# Redesigning a Minibinder Against a Bacterial Enoyl Reductase Domain

The target is an enoyl reductase (ER) domain-containing protein from Bacteria.

Target sequence: MLVHGASGGVGTAAIQIARALGLTVIGTASTETGRDLVLNLGAAHALDHTAPGYLDKTYALTHGRGVDLIIEMAAHKNLQRDTGILARNGRVVIVGSRGPVEISPRSLMVAEADIRGTALWNMTPDDFHDAYAAIDRLVAEGLIHPVIGKQFPLEEAAEAHRFITNSHALGKVILHPYG

Starting binder, a 75-residue minibinder: MTEEERDAVIVRAVEEVRRGPFPPPDAVWVVATLEYDDDDTVTFIFIVDPSGRPLLVIIIHFRGDEATVEFRPLQ

This is the structural model for those sequences.
């Protein structure tokens, strides 16, 4: 499993859940601190996605098999390259993108691969209940823990929102009702 | 949409939830943002009780010059 941008709130959760489910995780982060966090959360490898050739390294870490699952937070940057390293029947799950991207459909044909979008705003109460129940078991077993990056008083909700949209915060952003 | 207009949407959504008898005062509010295009983003504010149980999500979809706010109970 490859997690692009793995040091943020989504990525840090994805690493821990995947690790708890027994998956081998490769994460990427642009900073040494971010890569250290990725490894400390249980990823088998942490790569610098700003370095030339990091996808060749990713592919080599799979021993030429390719990546079975990619979690993609920036599909506008990475989607074409993702399709080049998928395993047979591999999947890219698009969680985020800042615009359109061109891809070669032939790359998908070669791997017989999937690209799947997800829209978290479409989650039903039943979806949240099912996800919560699964995560609650992992927390109770001590297999996952929240990574808190920054905290704001609830009165600063607008500032917290500007912070998360304008920066590459590590971990989660939390609003505290009392401080 | 200006930054000030986005701020106002966030503040109004938060205040609407705070004015109600819900959530509990010890709930934690977790903010996440996903960007789908330069002018197409979604902000989630999850309200979670002290045991970690999700109670409510505020879903704020910024699309161009428009914003929609949904309050989705999770209980």
């Amino acid at each position: 499993m490859l997690v692009h941008g793995a040091s943020g709130g989504v990525g840090t959760a994805a690493i821990q859940i995947a690790r708890a489910l027994g998956l081998t995780v490769i994460g990427t982060a642009s900073t040494e601190t971010g890569r250290d966090l990725v490894l400390n959360l249980g990823a088998a490898h942490a790569l610098d996605h700003t370095a030339p050739g990091y996808l060749d390294k990713t592919y080599a870490l799979t021993h030429g098999r390719g990546v079975d699952l990619i979690i993609e937070m920036a599909a506008h940057k990475n989607l074409q390259r993702d399709t080049g390293i998928l395993a047979r029947n591999g999947r890219v799950v698009i969680v985020g993108s800042r615009g359109p991207v061109e891809i070669s459909p032939r790359s998908l044909m070669v791997a017989e691969a999937d690209i799947r979008g997800t829209a978290l705003w479409n989650m039903t109460p039943d979806d949240f209940h099912d996800a919560y129940a699964a995560i609650d078991r992992l927390v109770a077993e001590g297999l996952i823990h929240p990574v808190i990056g920054k905290q704001f008083p609830l009165e600063e909700a607008a500032e917290a929102h500007r912070f998360i949209t304008n920066s590459h915060a590590l971990g989660k952003v939390i609003l505290h009702p009392y401080g | 949409m200006t930054e000030e207009e986005r701020d106002a949407v966030i503040v109004r959504a938060v205040e609407e939830v705070r004015r109600g008898p819900f959530p509990p005062p010890d709930a934690v509010w977790v903010v996440a943002t996903l960007e789908y295009d330069d002018d197409d983003t979604v902000t989630f504010i999850f309200i979670v009780d002290p045991s970690g149980r999700p109670l409510l999500v505020i879903i704020i979809h910024f699309r161009g010059d428009e914003a929609t706010v949904e309050f989705r109970p999770l209980q």

The structures and the effects on binding described here are all computed, best read as a prediction model's reasonable guesses and not as laboratory measurements.

## Strand 1: W29 and Y36

The first variant carried two swaps in the binder's strand 1, W29F and Y36R. Together they were predicted to weaken binding to the target, so the starting design remained the running best. W29 had lain against the target's L154, L175 and P177, while its backbone hydrogen-bonded with the backbone of L175. Y36 had rested on the target's W121. In the variant, neither new residue could be placed with confidence. A plausible reason is that phenylalanine is smaller than tryptophan and arginine brings charge to an aromatic contact, but the pair cannot show which swap mattered more.

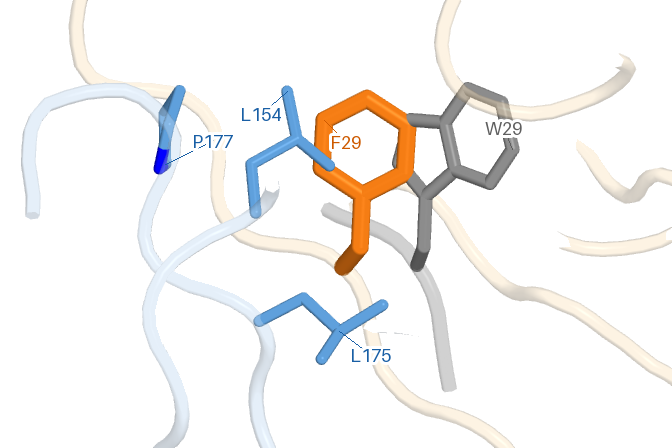
The W29F swap, with the old side chain in gray, the new one in orange and the target's L154, L175 and P177 in blue. Each close-up shows one of several predicted models, with close polar atoms joined by dashes; only those that persist from model to model count as bonds in the text.

## The surface around L120, W121 and F128

The next variant joined F44Y, in strand 2, to L74R, in a loop near the binder's C-terminus. Its predicted affinity for the target was lower than the running best's, and neither swap was kept. F44 had packed against the target's L120 and W121, and L74 against the target's F128. The model settled on no reliable position for either replacement. Both swaps add polarity where the binder had offered purely hydrophobic side chains, which probably suits these neighbors less well, though the two effects remain entangled.

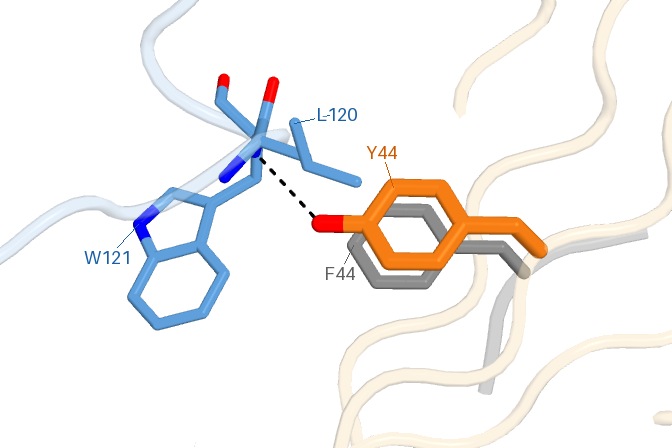
The F44Y swap beside the target's L120 and W121.

A further variant combined V11L, in helix 1, with L34F, in strand 1. The computed verdict was an equivalent binder, and the running best stood. V11 had hardly met the target's A158, whereas L11 made proper contact with it. L34 had touched the target's V95 and L120, and F34 reached V10 as well. Elsewhere, the binder's V31 exchanged contact with the target's V173 for contact with I164, and V57 lost its hold on F128. The larger side chains gained some contact, but these losses may have offset it.

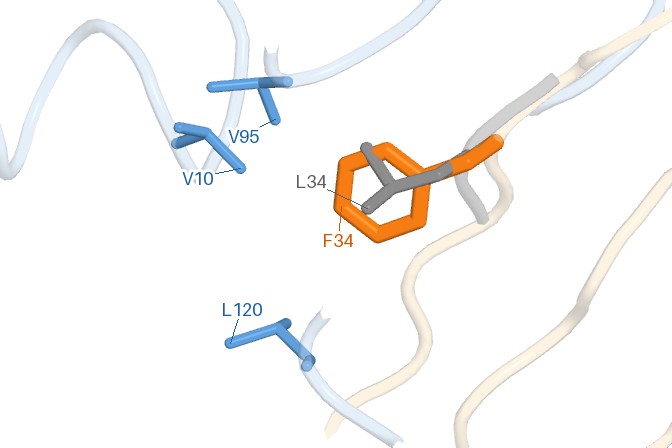
The L34F swap beside the target's V10, V95 and L120.

One variant changed position 74 alone, with L74Q. The predicted change in binding was a decrease, and L74 stayed. The leucine had sat against the target's F128, and the glutamine found no dependable pose. Glutamine is about as large as leucine but polar, so the likely cost is the loss of a hydrophobic partner for F128. This result also shows that a polar residue at position 74 can be unfavorable without any change at F44.

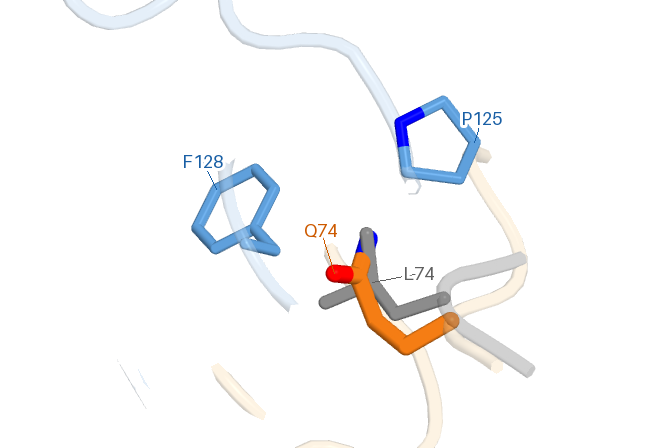
The L74Q swap near the target's P125 and F128, with the variant laid onto the earlier design's pose.

L34F then returned, this time with D38S in the loop after strand 1. The target was expected to find this variant an unchanged partner, so neither swap was carried forward. F34 again added the target's V10 to the contacts with V95 and L120. D38 had scarcely met the target's R98, while S38 formed a backbone-to-backbone hydrogen bond with it. Both positions gained contact on paper, and the contacts do not explain why the prediction failed to move.

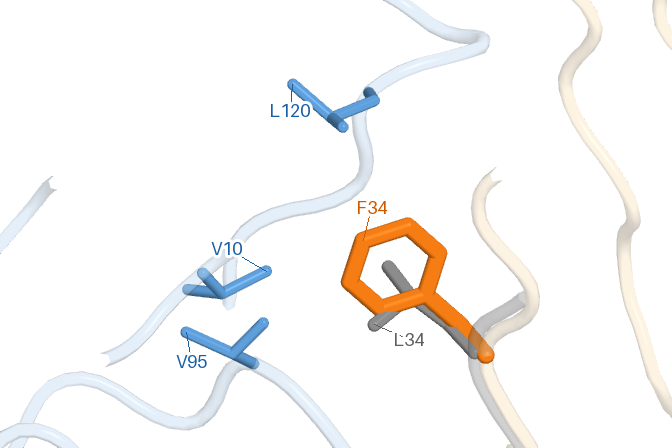
The L34F swap, made here alongside D38S, beside the target's V10, V95 and L120.

## Strand 1: positions 31, 34 and 36

The following variant made a single swap in strand 1, V31M. The binder was predicted to end up stronger, and V31M entered the running best. V31 had packed on the target's V173 and L175, and its backbone had hydrogen-bonded with that of V173. M31 kept the backbone bond but turned its side-chain contact to the target's A160 and H161. Methionine is longer than valine and still hydrophobic, which probably lets it use this helical surface better. The binder's D39 also gained a salt bridge with the target's R98, while F44 lost contact with W121.

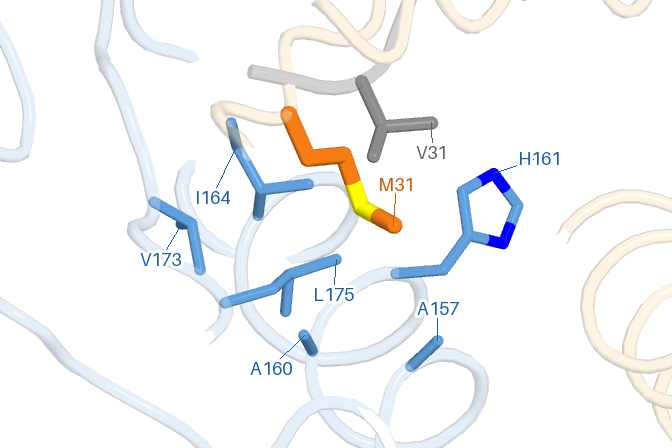
The V31M swap among the target's A157, A160, H161, I164, V173 and L175.

Y36R was next tried by itself on this new background. In the binder, the swap was predicted to weaken binding to the target, and Y36 was retained. The tyrosine now lay against the target's V95 and G96, and the arginine that replaced it had no confident placement. Trading an aromatic ring for a charged chain beside these nonpolar residues is the likely problem. The result suggests that Y36R could have contributed to the first variant's weakness, while leaving the part played by W29F unknown.

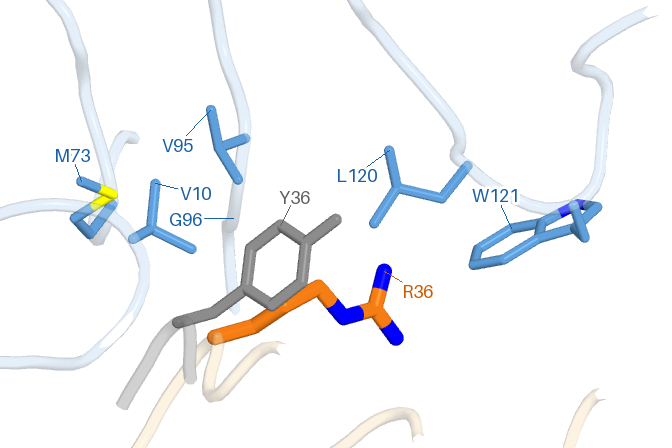
The Y36R swap near the target's V10, M73, V95, G96, L120 and W121.

Two swaps to glutamine came together next: E3Q in helix 1 and L34Q in strand 1. Predicted affinity for the target was far higher than the running best's, and both were carried forward. E3 had touched the target's R162 and formed a salt bridge with it; Q3 kept only the touch. L34 had packed on the target's V10 and L120, whereas the side chain of Q34 hydrogen-bonded to the backbone of V95, T118 and L120. Those new bonds offer the likelier explanation, since glutamine's polar side chain can satisfy backbone groups that leucine cannot. The share due to E3Q was not isolated. Nearby, the binder's E35 gained a backbone-to-backbone hydrogen bond with the target's S97.

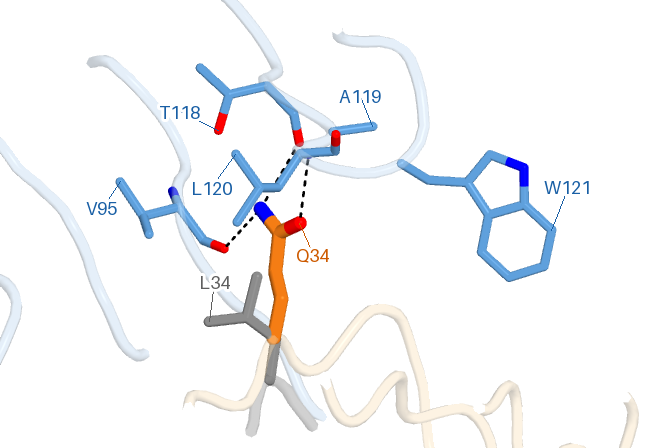
The L34Q swap beside the target's V95, T118, A119, L120 and W121, with the old binder laid onto the new pose.

## Strand 2 and helix 1

Position 44 came up again, now with F44V alone. The computed verdict was an impaired binder, and F44 remained. The phenylalanine had spanned the target's L120 and W121; the valine touched only L120. Valine is hydrophobic but small and lacks an aromatic ring, so the lost contact with W121 is a reasonable explanation. The binder's M31 also lost its contact with the target's I164.

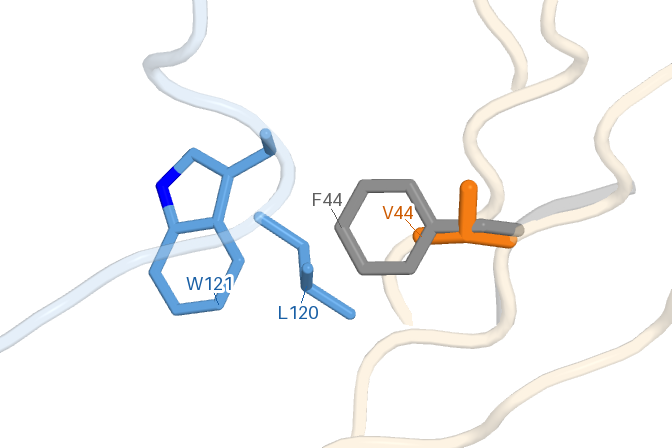
The F44V swap beside the target's L120 and W121.

V11L reappeared in helix 1, paired with V57I in strand 3. The predicted change in binding was none, and the running best was unaltered. L11 once more made firmer contact with the target's A158 than V11 had. V57 had lacked a steady partner on the target, and I57 settled against F128. Both swaps are modest increases in hydrophobic size, and such small additions may simply count for little here.

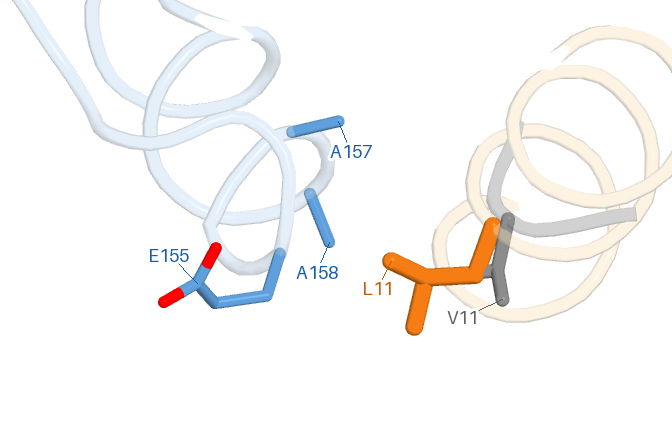
The V11L swap near the target's E155, A157 and A158.

Another variant altered both strand 1 aromatics, with W29R and Y36E. The target was expected to find it a far looser partner, and both swaps were dropped. W29 had still been packed against the target's L154, L175 and P177, with its backbone bonded to that of L175. Y36 had rested on the target's A119 and made a backbone-to-backbone hydrogen bond with S97. Neither charged replacement was confidently placed. Putting charges where aromatic rings had met mostly nonpolar residues probably explains the large drop, though not how it divides between the two.

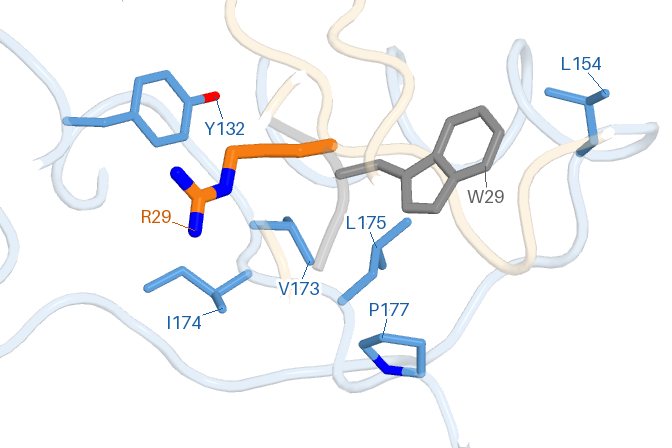
The W29R swap among the target's Y132, L154, V173, I174, L175 and P177.

In helix 1, D7I was tested alone. The binder was predicted to end up weaker, and D7 was kept. The aspartate had touched the target's A158 and formed a salt bridge with R162. The isoleucine lay against both residues but, being uncharged, could not keep the salt bridge, which is the likely loss. The binder's Q3, I10 and F62 also gave up contacts, with R162, A157 and H161 of the target respectively.

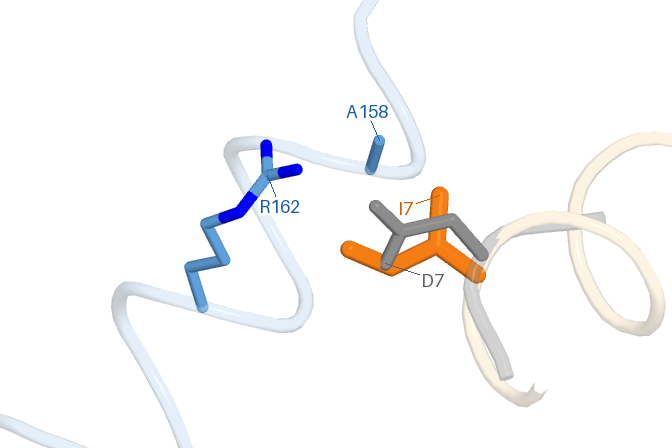
The D7I swap beside the target's A158 and R162.

The same position then received D7Y, alongside T43V in strand 2. In the binder, the pair was predicted to weaken binding to the target, so neither was adopted. Y7 lay against the target's A158, H161 and R162, a wider reach than D7 had, but the salt bridge with R162 was gone. T43 had hydrogen-bonded to the target's H161 and packed against it, and V43 hardly met it. Extra packing apparently did not repay the lost polar interactions, although the two swaps cannot be separated.

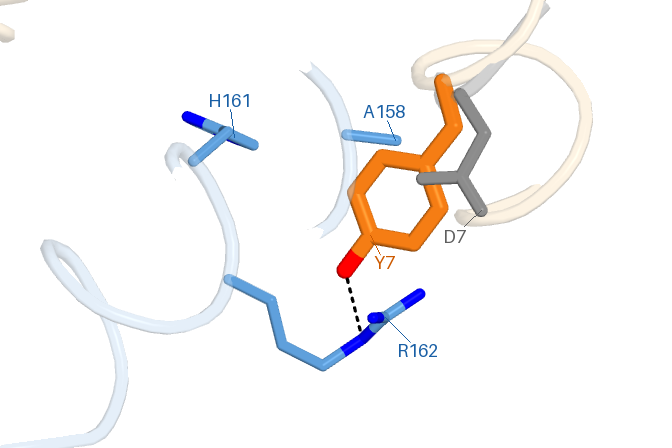
The D7Y swap beside the target's A158, H161 and R162.

F44M and the neighboring I45V formed the next variant. Its predicted affinity for the target was lower than the running best's, and strand 2 was left unchanged. M44 kept F44's contact with the target's L120 but lost the one with W121. Position 45 made only marginal contact with L175 before and after. The binder's R18 even gained a salt bridge with the target's E155. Methionine has length but no aromatic ring, which may be why it served W121 less well.

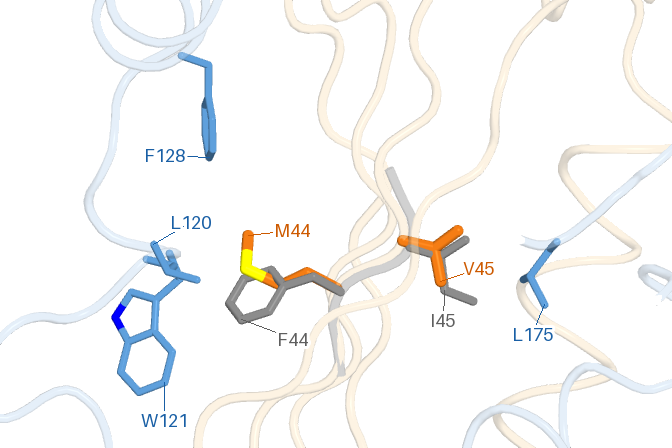
The F44M and I45V swaps near the target's L120, W121, F128 and L175.

## Around R98 and K172

The next variant paired E35R in strand 1 with H61F in strand 3. The computed verdict was an equivalent binder, and the running best was retained. E35 had formed a salt bridge with the target's R98. R35 placed a like charge near it, yet kept the contact and the backbone-to-backbone hydrogen bond with S97. Both H61 and F61 packed on the target's W121. Losing the salt bridge would be expected to cost something; the phenylalanine may have compensated, but the contacts do not settle the matter.

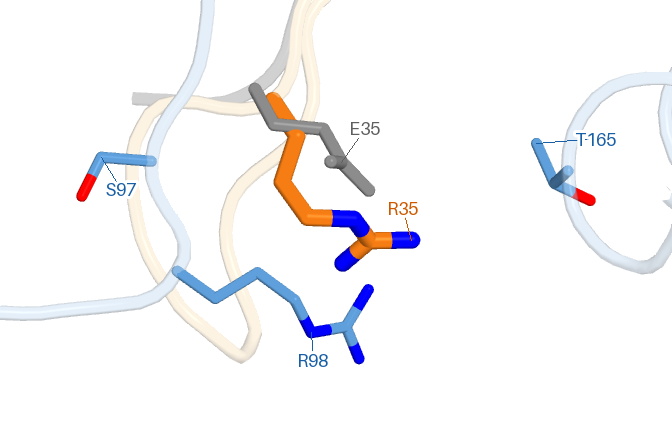
The E35R swap near the target's S97, R98 and T165.

A27M, in a loop, was combined with A32E, in strand 1. The predicted change in binding was an increase, and both swaps joined the running best. A27 had only grazed the target's P177, and M27 did no more. A32 had made slight contact with the target's I164, while E32 formed a salt bridge with K172. That pairing of opposite charges is the likelier source of the gain, though A27M was not tested apart from it.

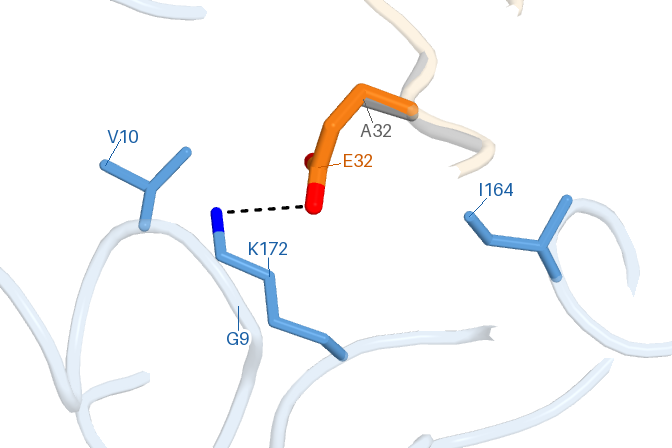
The A32E swap near the target's G9, V10, I164 and K172.

## The final design

The last running best, and the best design overall, carried E3Q, A27M, V31M, A32E and L34Q. It was predicted to bind far better than the starting design.

Final binder: MTQEERDAVIVRAVEEVRRGPFPPPDMVWVMETQEYDDDDTVTFIFIVDPSGRPLLVIIIHFRGDEATVEFRPLQ

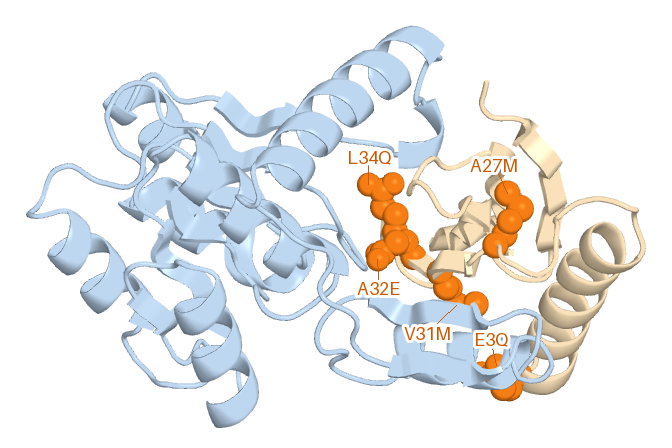
The whole final complex, with the target in pale blue, the binder in pale orange and the side chains that differ from the start shown as orange spheres.

## What this target wants from a binder

The predictions favor a strand 1 that mixes side-chain types. Position 31 calls for a long, flexible hydrophobic residue: methionine, tested alone, improved on valine by reaching the target's A160 and H161. Position 34 appears to want a polar side chain that can hydrogen-bond to the backbone of V95, T118 and L120. Glutamine came with a large gain, shared with E3Q, whereas phenylalanine changed little in two pairings. At position 32, a negative charge facing K172 looks useful, with the reservation that A27M came with it.

Aromatic residues are favored at three positions. Y36 should not become arginine, and glutamate looks poor too, though it was tried only with W29R. W29 seems worth keeping beside L154, L175 and P177, but it was never changed alone. F44 is best left as it is: valine alone was worse, and tyrosine and methionine also fared worse in pairs. Leucine at position 74 was preferred to glutamine in the starting design.

In helix 1, the predictions favor an acidic residue at position 7 facing R162, since hydrophobic contact alone did not replace the salt bridge. T43, which hydrogen-bonds to H161, is probably worth keeping, though its only test was shared with D7Y. Not every charge pair is so clearly needed, because reversing E35 near R98, together with H61F, left the prediction unchanged. Slightly larger hydrophobic residues at positions 11 and 57 offered no predicted benefit.

The main things to avoid are charges in place of the strand 1 aromatics, small or non-aromatic residues opposite W121 at position 44, and added bulk that brings contact without meeting a specific need of the target.